# Editing a nanobody against a bacterial mRNA interferase

The surface that the nanobody covered on its target, a bacterial mRNA interferase, consisted mostly of strands and loops, with a helix at one edge. It combined nonpolar side chains, exposed backbone, and polar and charged groups.

Target sequence: MKLQPKRYEIYFADFNPTLGGEISKIRPVVVISQDAMNSALDTVVICPLTSKLHPKWRSRLQINCAGADAEIAVDQIRTISKVRLKNKIDILSEDEAAQLRRIITEMYG

Starting nanobody: EVQLLESGGGEVQPGGSLRLSCAASGFTDSDYSSSWYRQAPGKQREWVSVIFTNGDIYYAESVKGRFTISRDNAKNTLYLQMSSLRAEDTAVYYCAKFRTIYGSYSRSRYIYWGQGTLVTVKP

Structure prediction before any mutation:
């Protein structure tokens, strides 16, 4: 079954590349790539989430994820394969998505 | 009305074990995923573990290999088996049940929290 991630959805993602897979690093991530790209490619662009909050950093967005405080690290943007996306946890609100776009534009625009 | 009640907290020596329970009542929808969180004094509530409705299980790195989440659907009860406990595991532990219904323009999120049970790992 092929996963079809949408922009602003939050997933657990597996960053463990190890054959034989003895250690798994699972982190929540938010999909930031547009849905045309998400539907057409085997990859998505994401930002990781962290629970170590740095609200004074301009590259960080404070959000609520599954009822808990979390922070999107926009400075740690990366491309990953869709096969690394596991369970969907949440989706950004409209306000959170708008704030995310402002930070992306400030940092990279 | 949805209720979650944690139990099994207490004091334990380093290296010890505890089993937490979370009894759920009032749920009319079996599509809720179940999770454990904890909050140490002066710190933010942090995620510990989750079991999704399809049975997939994930752990925070700090507890992986030491904690085991499980559920008994017949008893509507969630468990957290904790072993090899350390001082940094001292916290109030909360169970939660959550479900997110996704739309193109918004989300509907259902999150229910228990009251918490205190775990203290003495030095």
């Amino acid at each position: 079954m092929k996963l079809q991630p949408k922009r602003y959805e939050i997933y657990f993602a597996d960053f463990n590349p190890t054959l034989g897979g003895e250690i798994s690093k699972i982190r929540p991530v938010v999909v930031i790539s547009q849905d045309a790209m998400n539907s057409a490619l085997d990859t998505v662009v994401i930002c990781p989430l962290t629970s170590k909050l740095h609200p004074k950093w301009r590259s960080r967005l404070q959000i609520n994820c599954a009822g808990a405080d979390a922070e999107i690290a926009v400075d740690q943007i990366r491309t990953i394969s869709k096969v690394r996306l596991k369970n969907k946890i949440d989706i950004l609100s409209e306000d959170e998505a708008a704030q995310l776009r402002r930070i992306i534009t400030e940092m990279y625009g | 009305e949805v209720q979650l009640l944690e139990s099994g907290g207490g004091e334990v020596q380093p290296g010890g074990s505890l089993r937490l329970s979370c009894a759920a009542s009032g749920f009319t929808d079996s599509d809720y995923s179940s999770s454990w969180y904890r909050q140490a004094p002066g710190k933010q509530r942090e995620w510990v573990s989750v079991i999704f409705t399809n049975g997939d299980i994930y752990y925070a790195e700090s507890v992986k290999g030491r904690f085991t989440i499980s559920r008994d659907n017949a008893k509507n009860t969630l468990y957290l088996q904790m072993s090899s406990l350390r001082a940094e595991d001292t916290a109030v532990y909360y169970c939660a049940k959550f479900r997110t219904i996704y739309g193109s323009y918004s989300r509907s999120r259902y999150i229910y929290w228990g009251q918490g049970t205190l775990v203290t790992v003495k030095p």

All structures and changes in binding were computed, not measured. Numbering runs sequentially along each chain rather than following an antibody scheme, and residues belong to the binder unless marked as the target's.

At the start, the second binding loop, CDR2, lay over target F12 and N87. The third, CDR3, reached target N64, A66 and the stretch from K88 to E96. In each round, a script applied edits to the running best, initially the starting nanobody.

## Round 1: Y102→R/R107→F

In CDR3, Y102 had rested against target K88, D90 and I91. R107 had formed salt bridges with target D90 and E96 and a hydrogen bond to the backbone of target I91.

The variant's predicted affinity was lower than that of the running best, and the edits were dropped. No reliable binding arrangement emerged. Phenylalanine cannot reproduce arginine's polar bonds, a plausible cost, although either edit could have been responsible.

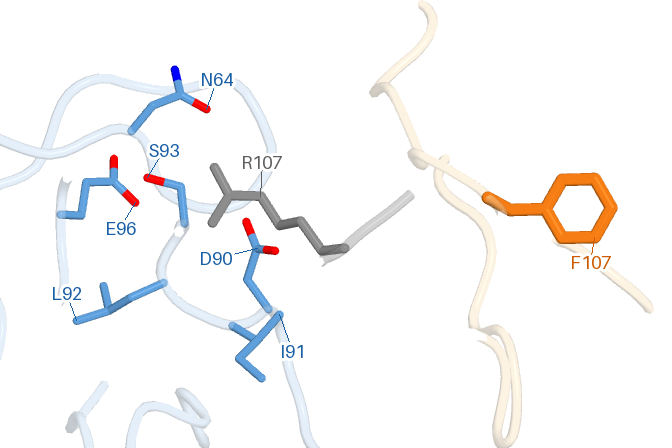
R107→F is overlaid on the earlier pose, with the old side chain gray, the new one orange, and target residues including D90, I91 and E96 blue. In every panel, a dashed line is a polar contact in that particular model; only those that persist from model to model count as bonds in the text.

## Round 2: F98→L/R107→M/I111→L

F98 had grazed target I89, R107 had paired with target D90 and E96, and I111 had leaned on target A66.

The takeaway was that modelled binding deteriorated, so the starting design stayed. The new contacts were uncertain. Methionine offers length without charge, which may have suited the acidic patch poorly, but its effect could not be separated from those of the leucines.

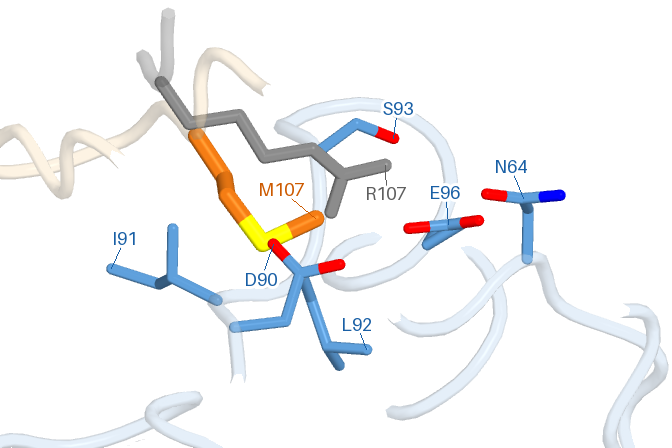
R107→M is overlaid on the earlier pose near target D90, I91 and E96.

## Round 3: D56→N/T100→V/G103→T

D56 in CDR2 had sat against target N87. In CDR3, T100 had only brushed target I89 and D90, and G103 target I91.

These edits were a large predicted gain for binding and were carried forward. N56 hydrogen-bonded to target N87, V100 lightly touched target I89, D90 and I91, and T103 made no lasting contact. F98 settled onto target A66 and D90, while Y102 left target K88 and D90, and R107 lost its salt bridge to target D90. The new hydrogen bond and the repacked CDR3 may both have helped, but no edit was tested alone.

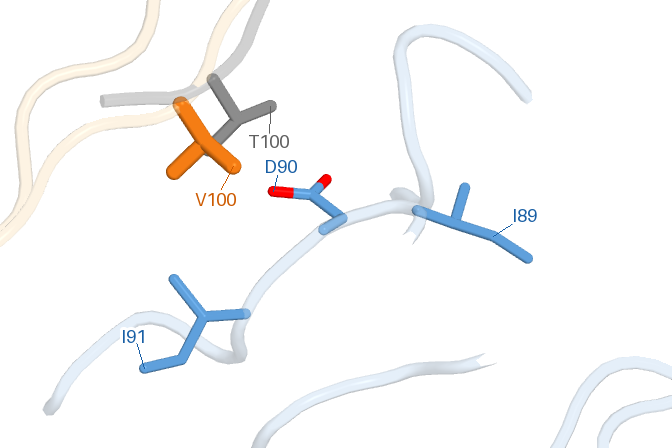
T100→V is shown beside target I89, D90 and I91.

## Round 4: F52→S/R107→W

F52 in CDR2 had covered target F12 and N87. R107 had bonded to the backbone of target I91 and lain along target I91, L92 and S93.

Computed affinity appeared far lower than that of the running best, which was retained. The variant could not be placed with confidence. Serine probably gave up aromatic packing, while rigid tryptophan may have fitted poorly where flexible arginine had been.

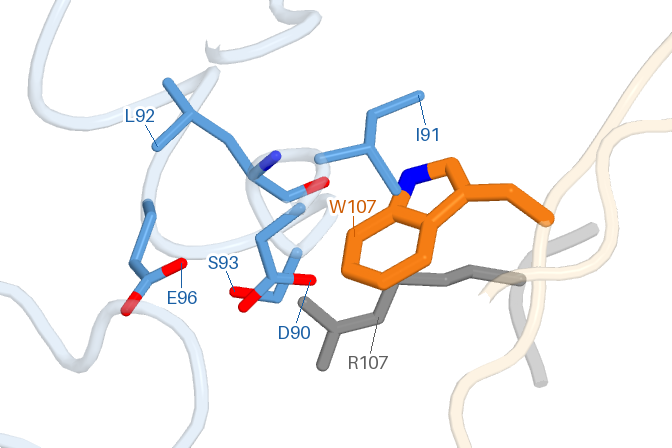
R107→W is overlaid on the earlier pose near target I91, L92 and S93.

## Round 5: F52→Y/N54→L/Y102→W

F52 had pressed on target F12 and N87, its neighbour N54 had skimmed target N87, and Y102 had rested on target I91.

The upshot was a sharp deterioration in predicted binding, and the edits were discarded. No dependable pose was available to explain it. Both aromatic side chains grew, so crowding was one possibility.

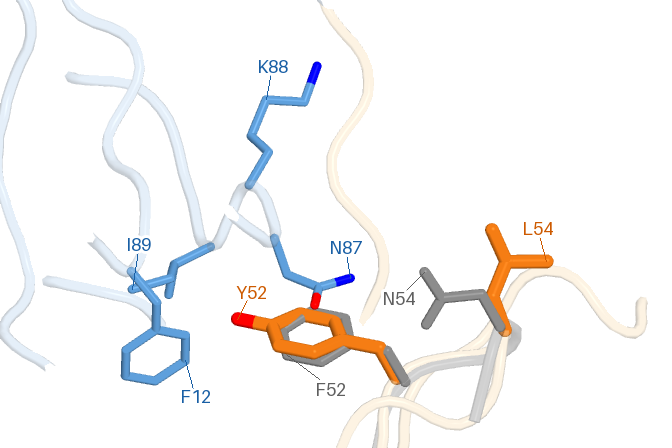
F52→Y/N54→L is overlaid on the earlier pose near target F12 and N87.

## Round 6: N54→F/N56→G/Y58→G

These CDR2 positions had surrounded target N87, with N54 just reaching it and N56 and Y58 hydrogen-bonding to it. Y58 had also nestled against target F12, I26 and K86.

The combination was a heavy loss for modelled binding and was not kept. Its placement remained unresolved. The glycines removed bonding side chains and may also have loosened the backbone.

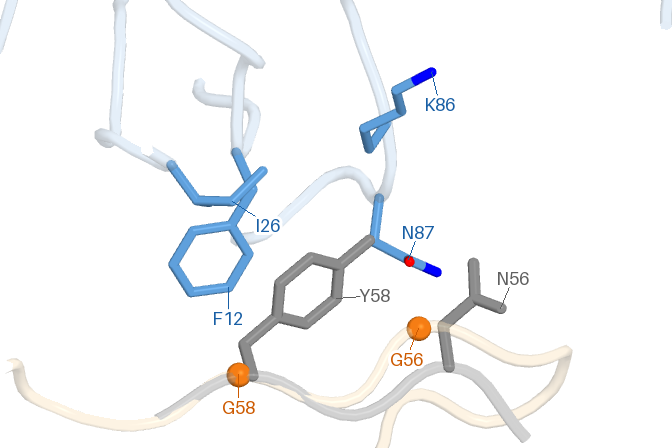
N56→G/Y58→G is overlaid on the earlier pose near target F12, I26, K86 and N87.

## Round 7: Y58→D/F98→V

Y58 had spanned target F12, I26, K86 and N87, while F98 had lain against target A66 and D90.

Predicted affinity fell far below that of the running best, and the variant was set aside. It adopted no convincing pose. A short, charged aspartate was probably a poor substitute for a ring beside nonpolar target F12 and I26, though the smaller V98 may also have cost packing.

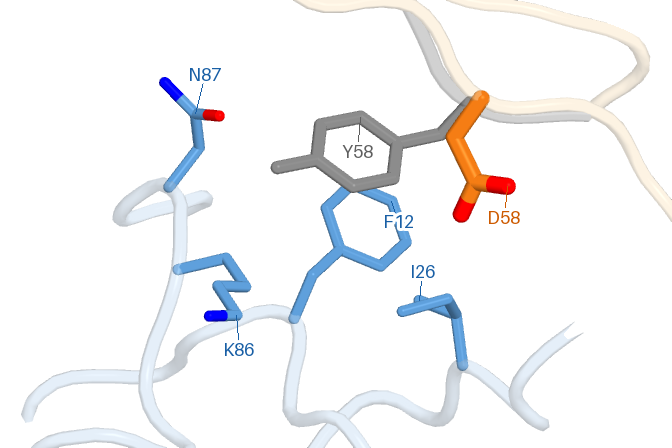
Y58→D is overlaid on the earlier pose near target F12, I26, K86 and N87.

## Round 8: Y102→N/R109→W

Y102 had contacted target I91. R109, further along CDR3, had made a hydrogen bond to target N64 and a salt bridge to target D90.

The takeaway was that computed binding deteriorated greatly, leaving the running best unchanged. New contacts could not be reliably assigned. Tryptophan's bulk may have been hard to accommodate, or the loop may have depended on the lost charge or ring at this stage.

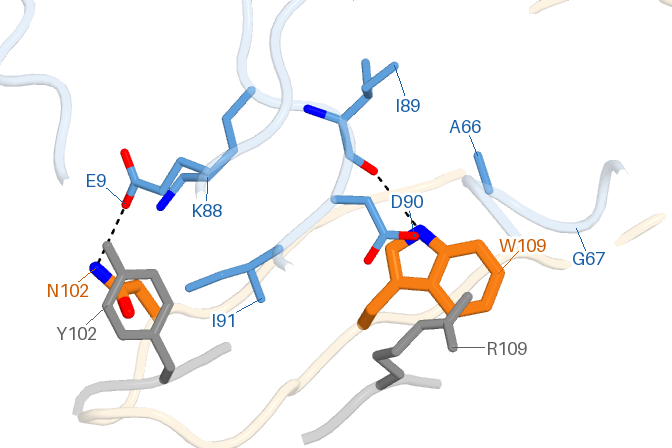
Y102→N/R109→W is shown with target residues including A66, D90 and I91.

## Round 9: Y102→F/R107→Y/R109→G

Y102 and R107 had both met target I91, the latter bonding to its backbone, and R109 had engaged target N64 and D90.

This set was a large predicted loss for binding and was dropped. No trustworthy complex emerged. Removing both arginines plausibly left CDR3 less suited to an acidic surface.

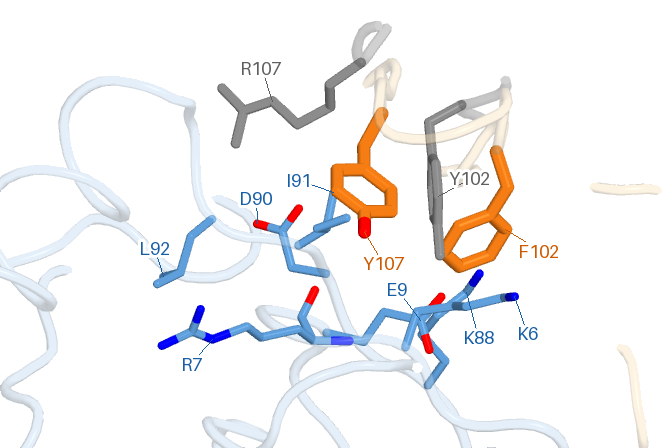
Y102→F/R107→Y is overlaid on the earlier pose near target K88, D90, I91 and L92.

## Round 10: F52→L/R107→K

F52 had lain on target F12 and N87, and R107 had followed target I91 through S93.

The variant's expected affinity was much lower, so the running best stood. Its pose was uncertain. Both edits were conservative, yet leucine lacks a flat ring and lysine lacks arginine's broad hydrogen-bonding group, and either difference may have mattered.

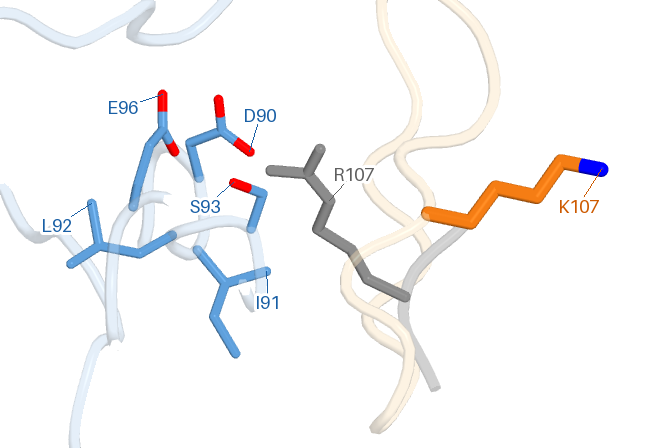
R107→K is overlaid on the earlier pose near target D90, I91, S93 and E96.

## Round 11: N54→D/I101→P

N54 had made only glancing contact with target N87, and I101 in CDR3 had had no consistent partner.

The result was that predicted binding improved, and this variant became the running best. D54 hydrogen-bonded to target N87. P101 fitted against target D90 and I91, and its backbone hydrogen-bonded to target K88. Proline restricts backbone motion and may have favored a useful loop shape, although its share could not be separated from that of D54.

Contacts shifted across CDR3. V100 met target K88, S104 met target S93, and R107 now bonded to the backbone of target N64 and paired with target D90 and E96. F98 and Y102 lost their packing, and R109 no longer held a steady contact.

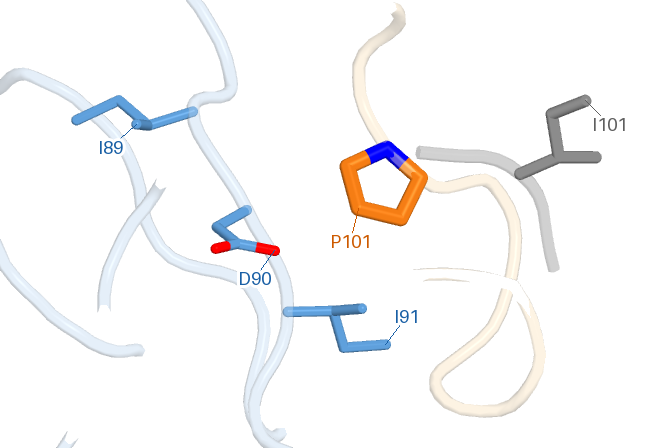
I101→P is shown beside target I89, D90 and I91.

## Round 12: S104→P/R109→K

S104 had rested on target S93, while R109 had lacked a regular partner.

Modelled affinity seemed about the same as that of the running best, which stayed. P104 lay against target I91 and K109 formed a salt bridge with target D90, but R107 stopped packing on that aspartate. These changes may have offset one another.

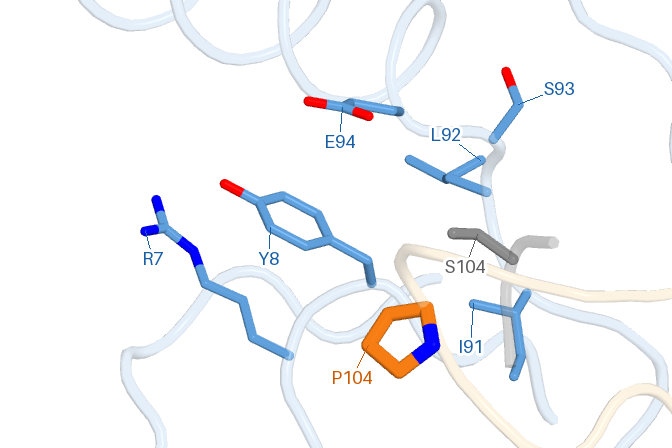
S104→P is shown with target residues including I91, L92 and S93.

## Round 13: D54→Q/N56→S/R107→Y

D54 and N56 had hydrogen-bonded to target N87. R107 had linked target D90, E96 and the backbone of target N64.

The edits were a large loss for computed binding and were rejected. Q54 and S56 scarcely reached target N87, and Y107 had no persistent contact. Polar bonds lost from both loops probably outweighed a restored salt bridge from R109 to target D90.

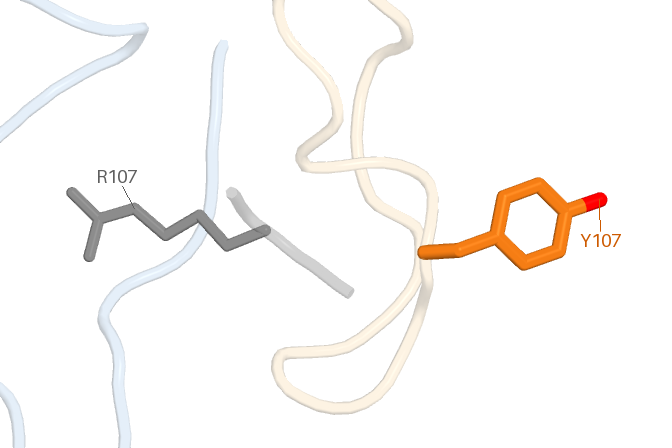
R107→Y is shown with the old binder overlaid on the new pose and no target residue close enough to draw.

## Round 14: N56→S/P101→H/T103→Y

N56 had bonded to target N87, P101 had engaged target K88, D90 and I91, and T103 had brushed target I91.

The takeaway was weaker predicted binding, and the edits were not retained. S56 preserved the hydrogen bond to target N87, whereas neither H101 nor Y103 held onto the target. Losing proline's contacts was therefore the likeliest cause, though it was not isolated.

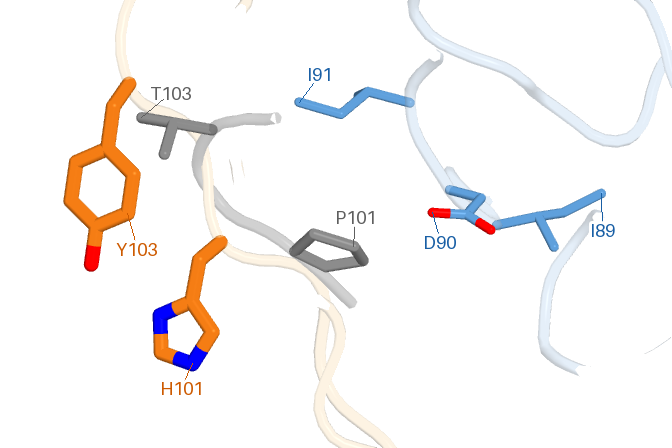
P101→H/T103→Y is shown beside target I89, D90 and I91.

## Round 15: Y102→E/S104→P

Y102 had only grazed target K88, and S104 had sat on target S93.

The pair was roughly binding-neutral in the prediction and was not adopted. The E102 backbone bonded to target K88, P104 met target I91, and V100 gained target I89. In a possible trade, R107 lost its bond to target N64 and its packing on target D90. The ring at position 102 appeared dispensable in this design.

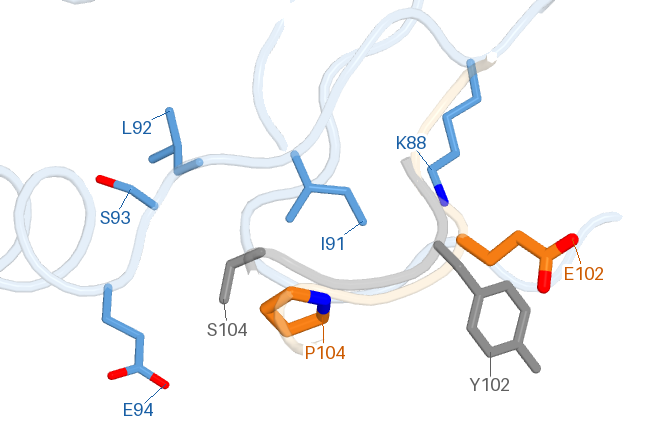
Y102→E/S104→P is shown with target residues including K88, I91 and S93.

## Round 16: Y105→S/I111→L

In CDR3, Y105 had skimmed target E94, and I111 had leaned on target A66.

Predicted affinity was essentially level with that of the running best, which was kept. S105 found no stable partner, and L111 only brushed target A66 and G67, suggesting that the original contacts had contributed little.

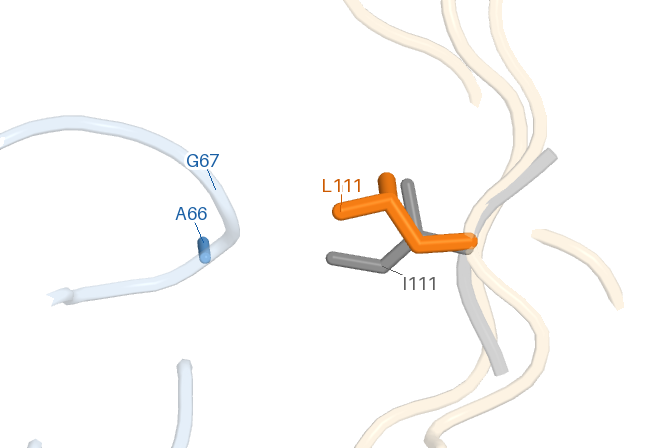
I111→L is shown beside target A66 and G67.

## Round 17: S104→R/Y105→R

S104 had contacted target S93, with Y105 at the fringe of target E94.

The upshot was that modelled binding held about steady, and the running best remained. R104 formed a salt bridge with target E94 and lay along target Y8 and I91 through E94, while R105 made no lasting contact. V100 gained target I89, and R107 exchanged packing on target D90 for target S93. The contacts did not explain the lack of improvement.

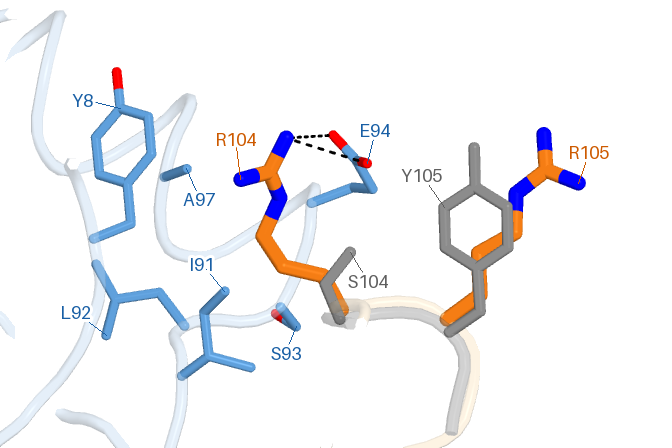
S104→R/Y105→R is shown with target residues including Y8, I91, S93 and E94.

## The final design

The overall best came from round 11 and carried N54→D/D56→N/T100→V/I101→P/G103→T. Its predicted binding was far better than that of the start, with moderate confidence in the modelled interface.

Final nanobody: EVQLLESGGGEVQPGGSLRLSCAASGFTDSDYSSSWYRQAPGKQREWVSVIFTDGNIYYAESVKGRFTISRDNAKNTLYLQMSSLRAEDTAVYYCAKFRVPYTSYSRSRYIYWGQGTLVTVKP

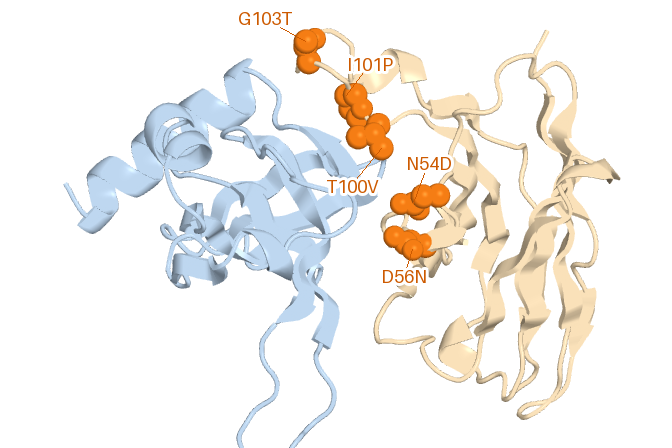
The final complex is shown with the target pale blue, the binder pale orange, and side chains that differ from the start as orange spheres.

## What this target wants from a binder

The predictions favored aromatic and nonpolar cover over target F12, supplied by W47, V50, F52 and Y58, and hydrogen-bonding partners around target N87, supplied by D54, N56 and Y58. In CDR3, they favored compact, nonpolar V100 and P101 along target K88 to I91, and arginine at 107 facing target D90 and E96. Framework residues Y37, Q44 and W113 completed the interface along target A66 to D69.

Positions 102, 104, 105, 109 and 111 tolerated the substitutions tried in the final background, but extra contacts there brought no clear predicted benefit. Every variant that replaced F52, Y58, P101 or R107 had weaker predicted binding. Although those edits always came with others, the predictions favored leaving these side chains intact and avoiding even conservative replacements at 52 and 107.